# Editing a nanobody against a Terasakiella DUF6641 protein

The target is a DUF6641 family protein from Terasakiella, or possibly one domain of it.

Target sequence: MMMTYLEKLKLEKEQKMNNQSPFERAKTKLLVNLDKQLKAAEAMVKGEKHLVERFAFVKADDGSKVKTLVKRPVRKWYWRDATGLVRFAVRVRNKRLELAAGKTDIVVGDDKELPAAIGVVMDAVKAGELDEPIRLTV

Starting nanobody, numbered sequentially along the chain: EVQLVESGGGQVETGGSLRLSCQASGSVSSIRAIAWFRQRPGKEREFVATITIRGGRTTYGSSVKGRFTISRDNAKSTVYLQMNSLKPEDTAVYYCYAVSFLDESWGQGTQVTVSS

The predicted pose of the binder on its target:
Amino acid sequence: MMMTYLEKLKLEKEQKMNNQSPFERAKTKLLVNLDKQLKAAEAMVKGEKHLVERFAFVKADDGSKVKTLVKRPVRKWYWRDATGLVRFAVRVRNKRLELAAGKTDIVVGDDKELPAAIGVVMDAVKAGELDEPIRLTV
Amino acid sequence: EVQLVESGGGQVETGGSLRLSCQASGSVSSIRAIAWFRQRPGKEREFVATITIRGGRTTYGSSVKGRFTISRDNAKSTVYLQMNSLKPEDTAVYYCYAVSFLDESWGQGTQVTVSS
Repeated sequence: MMMTYLEKLKLEKEQKMNNQSPFERAKTKLLVNLDKQLKAAEAMVKGEKHLVERFAFVKADDGSKVKTLVKRPVRKWYWRDATGLVRFAVRVRNKRLELAAGKTDIVVGDDKELPAAIGVVMDAVKAGELDEPIRLTV
Repeated sequence: EVQLVESGGGQVETGGSLRLSCQASGSVSSIRAIAWFRQRPGKEREFVATITIRGGRTTYGSSVKGRFTISRDNAKSTVYLQMNSLKPEDTAVYYCYAVSFLDESWGQGTQVTVSS
């Protein structure tokens, strides 16, 4: 009488794989992007440029395009408004995140305060204070 | 919290000068910028001038640039608006405005009247 083929094998329960939800991926991505904004703001206050590495296709001398690691500035989430005040807006998927009903912009004021303001936002994200508006983006 | 008190308003003839004062009290170390706005009769409140606290950067509305100067006295927690070459269209209630990360505050306003 033959044994079943499965009885010859060591069977184990399913090994769980990392299953980040769309919300968890968006939150992780937001924190990465906020860190880029923080570093850009810190460099601006010092009078320096902040560049990040990314791959781009660059034309070689023979006319072919080669995938090359290049350094580019980050897209800024901060600007100076018409009254001279610095504003900062949190972006998810290229849209400003609504932080309160009808409000997307943080009025920072002085550009020297921008790194501290971004730090507060990052802490708010980590504490779950922006979870609801982040969920609405997914 | 921050309280703002404006003073220095009054009546002056065309071409004259006035200096407005905005004195801040309370949590003044939290203030990041102070600005002046004005409300002309029948108009909405409009931007006049801003000064940032740490950087000292100034910004002016186009209708007042070259005639008005915003400045600050840190020891007195006071911001000034020097208004020169005044015109009848400068007649308004002038409001002081302060911003911090967590809050914003408005003064009660001071009347400026420029006669012909």

All structures and binding changes here are computational predictions, not measurements.

## 1. T50N + T59R + F101P

If the binder takes on T50N + T59R + F101P, its predicted engagement with the target is severely impaired. No reliable bound arrangement emerges. In the parent (the best design so far), CDR2 residue T50 hydrogen-bonds to the target's T83 backbone and touches L85, while T59 rests on target T83 and G84. CDR3's F101 covers the target's helical A116 and A117. All three change together, so none can be singled out.

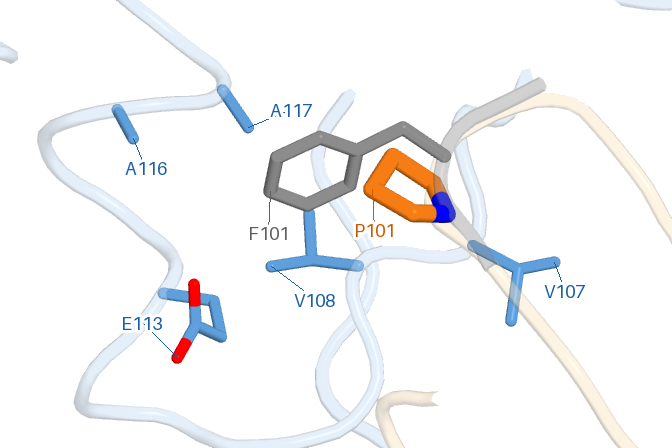
F101P overlaid on the parent's pose near target A116 and A117, with the old side chain gray, the new one orange and target residues blue. Each close-up shows one of several predicted models, with close polar atoms joined by dashes; a bond that most other predictions lack is treated as absent in the text.

## 2. R32K + T52Y + I53H

Here R32K + T52Y + I53H is examined. Predicted binding is greatly diminished, and placement becomes uncertain. The parent's R32, in CDR1, forms a salt bridge with target E113. In CDR2, T52 hydrogen-bonds to target D110, which I53 only grazes. Larger rings may crowd this acidic loop residue.

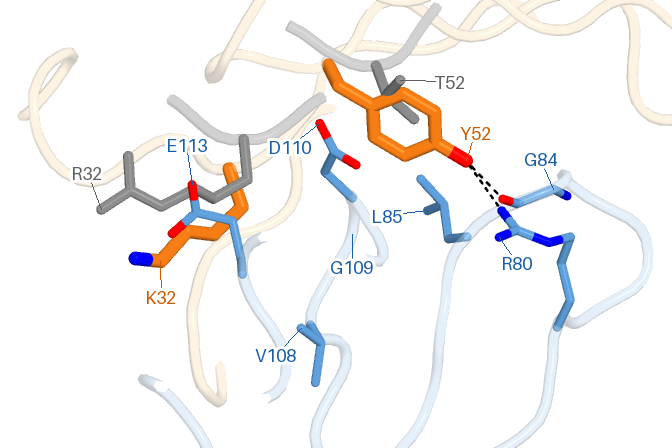
T52Y and R32K near target G109, D110 and E113.

## 3. R32N + T50Q + S100W

In the predictions, R32N + T50Q + S100W appears to compromise binding badly, leaving no dependable pose. Asparagine at binder position 32 lacks the charge to pair with target E113, and glutamine lengthens a side chain already against target L85. Tryptophan adds bulk where CDR3's S100 just brushed target V107. Any of these could contribute.

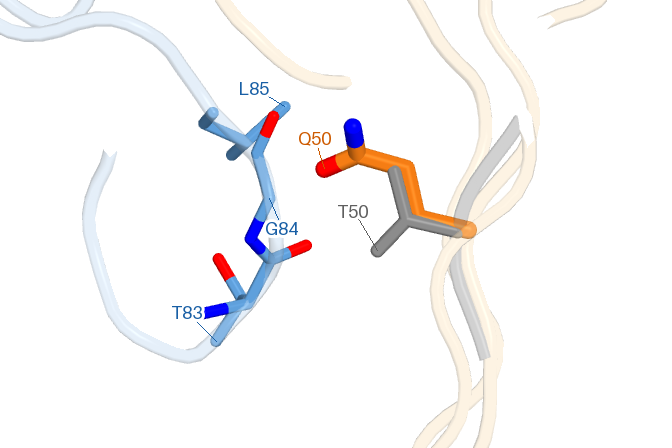
T50Q overlaid on the parent's pose beside target T83, G84 and L85.

## 4. R32K

In this model, R32K appears to leave the binder no better or worse at binding. Lysine keeps both the packing and the salt bridge with target E113, so either positive side chain seems to serve here. Variant 2 therefore probably suffered from its other edits. The parent keeps arginine.

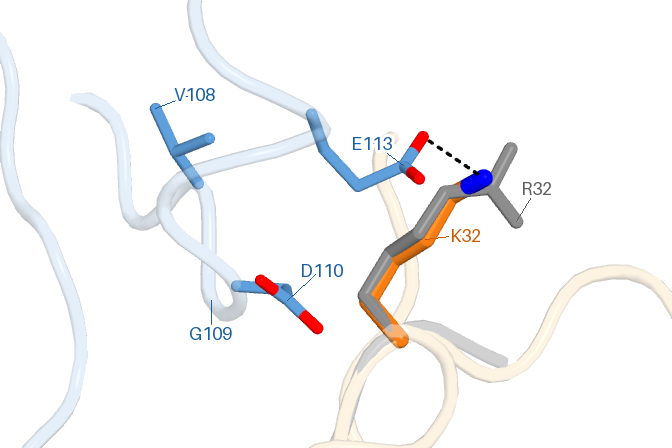
R32K beside target D110 and E113.

## 5. T59V + V99L + S100G

Swap in T59V + V99L + S100G and the binder ends up weaker by prediction. Its V59 still meets target T83 and G84, and L99 in CDR3 still meets target V107. Only position 100's faint touch on V107 disappears. The contacts explain little, though glycine might loosen the loop or leucine fit less well.

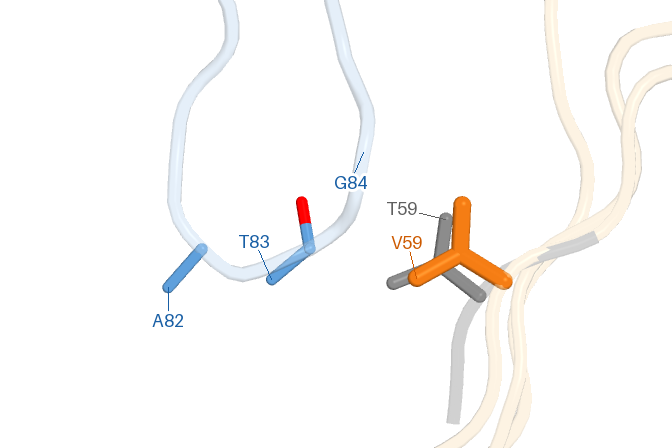
T59V beside target A82, T83 and G84.

## 6. A33S + T52K + F101V

With A33S + T52K + F101V, engagement with the target will likely be much impaired. The model finds no convincing complex. Serine adds polarity where CDR1's A33 skims target L85, and valine removes the ring that covered target A116 and A117. Lysine at binder position 52 could in principle pair with target D110, but is much longer than the threonine that bonded there.

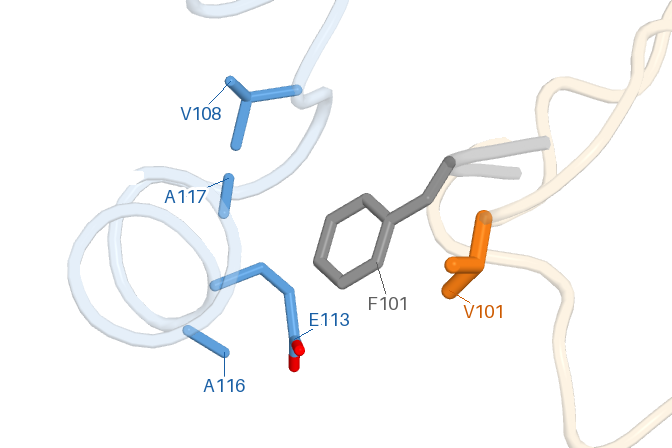
F101V overlaid on the parent's pose near target A116 and A117.

## 7. F101Y

F101Y is examined next, and modelled binding is enhanced by it. The ring keeps target A117, leaves A116 and reaches the strand residues I106 and V108. Its backbone now hydrogen-bonds to that of target V107. Elsewhere, binder A33 settles against target L85, T52 against G109 and L102 against L99, while R32 loses its packing against E113 but keeps the salt bridge.

No bond is seen for the added hydroxyl, so the gain seems to come from reseating the binder along the strand. This variant becomes the parent.

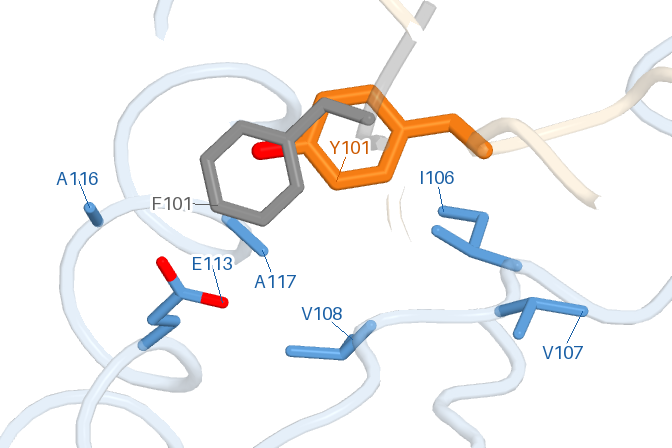
F101Y among target I106, V107, V108, A116 and A117.

## 8. R32K + R57Y + Y101L

According to the model, R32K + R57Y + Y101L sharply compromises binding. Binder K32 retains the salt bridge to target E113 but lacks arginine's hydrogen bond to the V108 backbone. Y57, in CDR2, removes a positive charge close to target R80, which ought to help. However, L101 makes no lasting contact, and binder A33, T52 and V99 lose packing, despite new contacts from R54. Losing the ring is a plausible cause, though untested alone.

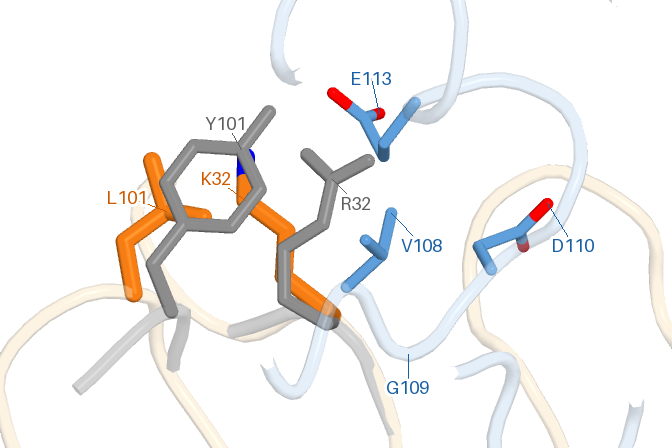
R32K and Y101L, with the parent overlaid on the new pose, near target V108, D110 and E113.

## 9. V99I

In this model, V99I appears to leave the binder far worse at binding. Isoleucine still touches target V107, but binder A33 loses target L85, T52 loses G109 and Y101 loses I106. One extra carbon seems to prop the surfaces apart, undoing contacts gained with the tyrosine. Leucine in variant 5 may have been too large as well.

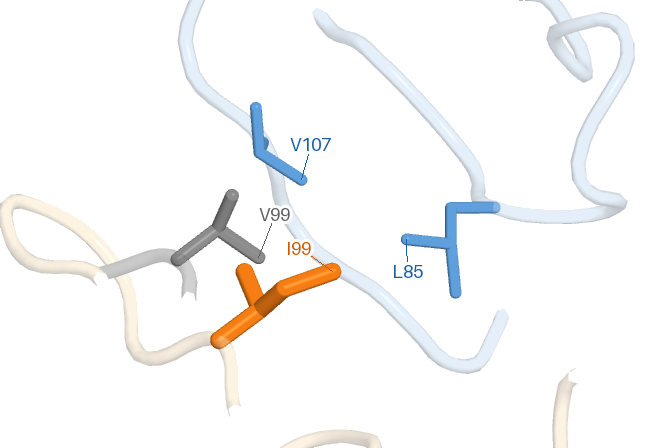
V99I beside target L85 and V107.

## 10. T50V + G55T + S100T

Swap in T50V + G55T + S100T and the result is a stronger predicted binder. In CDR2, V50 gives up the hydrogen bond to target T83 but keeps nonpolar contact with L85. Where glycine offered only a backbone bond, T55 hydrogen-bonds to target D110 and lies against both D110 and E113. Binder T100 still only brushes target V107.

Nearby, binder T52 loses its bond to D110, R57 shifts its packing from target R80 to D110, and T59 leaves target G84. Fuller coverage of the acidic patch may explain the gain, but no edit is isolated. All three carry forward.

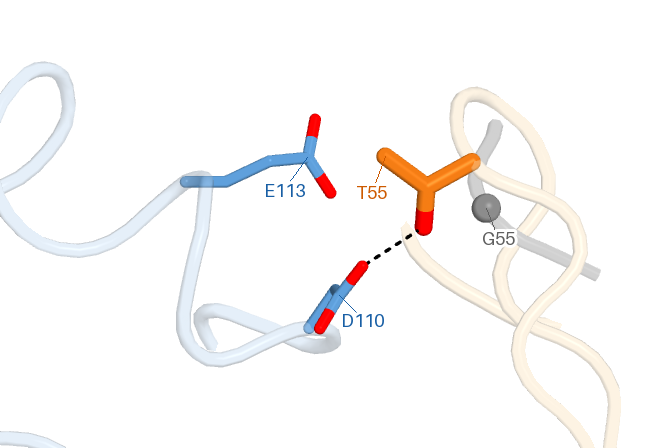
G55T beside target D110 and E113.

## 11. V28T + V99A + D103W

If the binder takes on V28T + V99A + D103W, its engagement will likely be enhanced. Binder position 28, in CDR1, makes no sustained contact either way. A99 still reaches target V107, consistent with a tight space. In CDR3, W103 trades a salt bridge with target K103 for packing against that lysine and A100, while binder L102 loses target I106. The three edits enter the parent together.

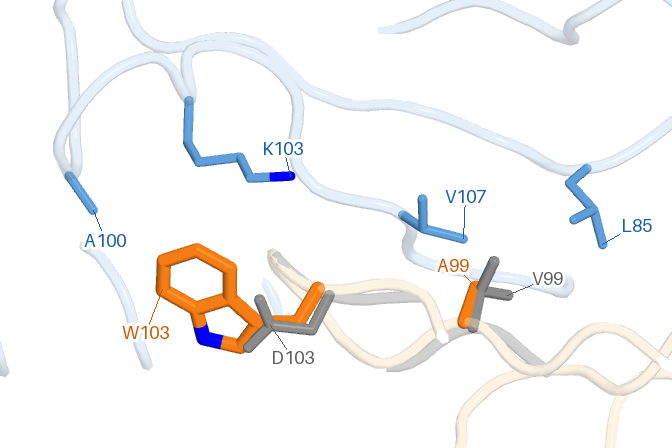
D103W and V99A near target L85, A100, K103 and V107.

## 12. W103N

When W103N is examined, predicted binding is essentially unaffected. Asparagine replaces the ring's packing with a hydrogen bond to target K103. This loop evidently accepts either kind of contact, so tryptophan's bulk is unlikely to explain the previous gain by itself. The parent keeps W103.

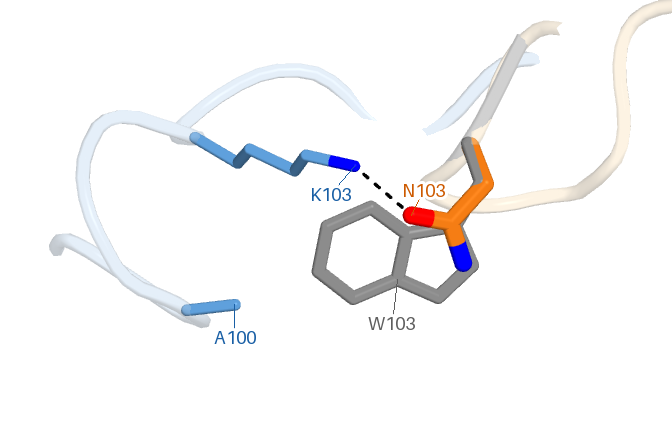
W103N beside target A100 and K103.

## 13. A33K + Y97L + Y101R

In the predictions, A33K + Y97L + Y101R appears to compromise binding severely, and no trustworthy pose remains. Binder Y97, in CDR3, had no stable target contact. The other edits put long, charged side chains where A33 met target L85 and Y101 met I106 and A117. Burying charge against such nonpolar surfaces is usually costly.

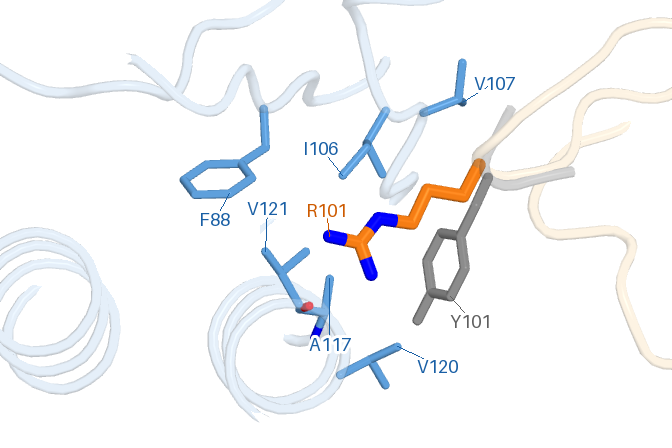
Y101R overlaid on the parent's pose near target I106, V107, A117 and V120.

## 14. A33G

In this model, A33G appears to leave the binder much worse at binding. Removing the methyl group ends its contact with target L85. Binder Y101 also loses target A117, and L102 loses its backbone bond to target K103. New contacts, including binder R32 with target V107, do not compensate. The methyl probably helps seat the interface, and glycine may also loosen CDR1.

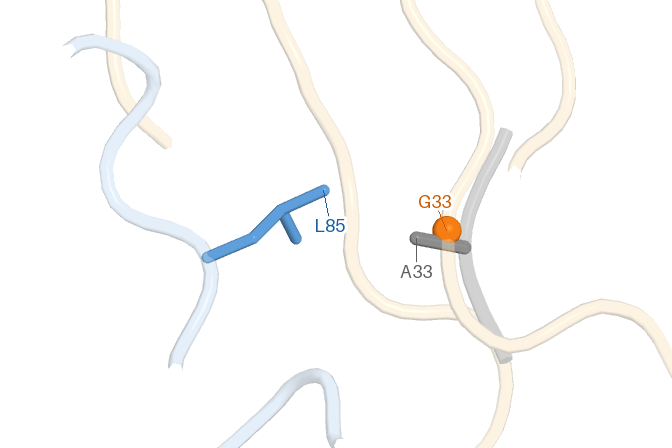
A33G beside target L85.

## 15. T52V + T55N + Y101W

Swap in T52V + T55N + Y101W and the binder ends up far weaker in the prediction. Its W101 keeps tyrosine's contacts and adds target V120. However, binder V52 and R57 lose target D110, and N55 keeps its hydrogen bond there without packing against D110 or E113. Binder L102 also loses its bond to target K103. Thinner coverage of the acidic patch may be responsible, although tryptophan could contribute.

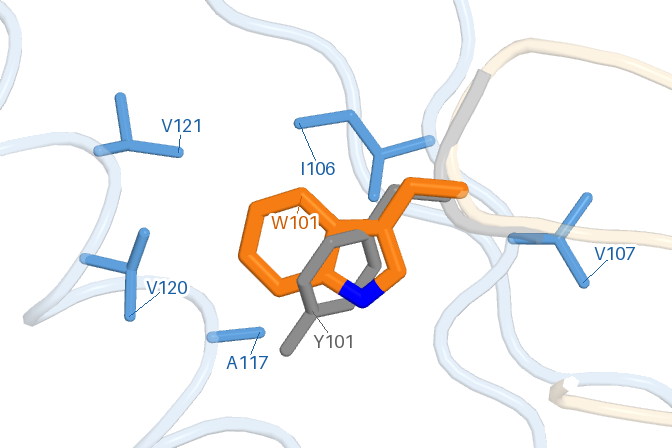
Y101W among target I106, V107, A117 and V120.

## 16. R32D + R57G + Y101D

With R32D + R57G + Y101D, engagement will likely be greatly impaired. The binder cannot be placed reliably. Its D32 would face the like charge of target E113, G57 removes the side chain that touched target D110, and D101 brings an acid to the nonpolar patch at target I106 and A117.

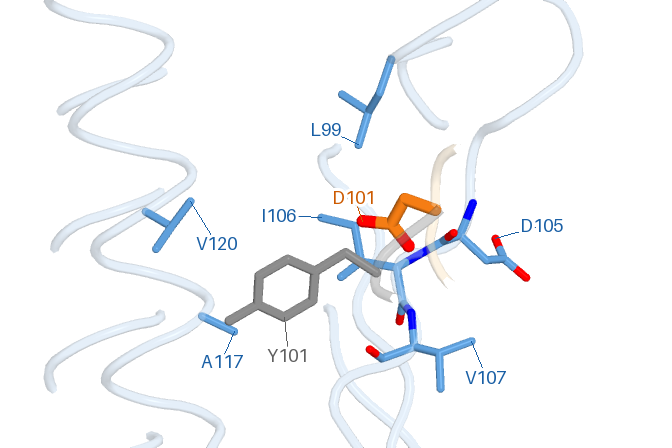
Y101D overlaid on the parent's pose near target I106, V107, A117 and V120.

## What the target wants

Variant 11 is the best design overall, predicted to bind far better than the start, with a confidently modelled interface. It carries V28T + T50V + G55T + V99A + S100T + F101Y + D103W.

Final sequence: EVQLVESGGGQVETGGSLRLSCQASGSTSSIRAIAWFRQRPGKEREFVAVITIRTGRTTYGSSVKGRFTISRDNAKSTVYLQMNSLKPEDTAVYYCYAATYLWESWGQGTQVTVSS

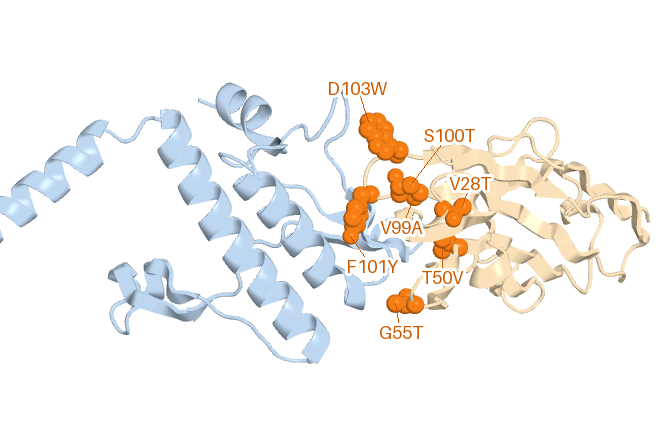
The final complex, with the target pale blue, the binder pale orange and side chains that differ from the start as orange spheres.

The predictions favor tyrosine at binder position 101, bridging target I106 and A117 while its backbone bonds to V107. Around target L85 and V107, they favor small nonpolar side chains: alanine at binder positions 33 and 99, and valine at 50. The acidic patch at target D110 and E113 suits a positive residue at binder position 32 and threonines at 52 and 55, although that evidence comes mostly from combined edits. Binder position 103 accepts either a ring or a hydrogen-bonding amide.

The clearest things to avoid are glycine at binder position 33 and extra bulk at 99, each predicted to be very damaging alone. Less certainly, the predictions disfavor non-aromatic residues at 101, long side chains at 50 or 52, and loss of the positive charge at 32.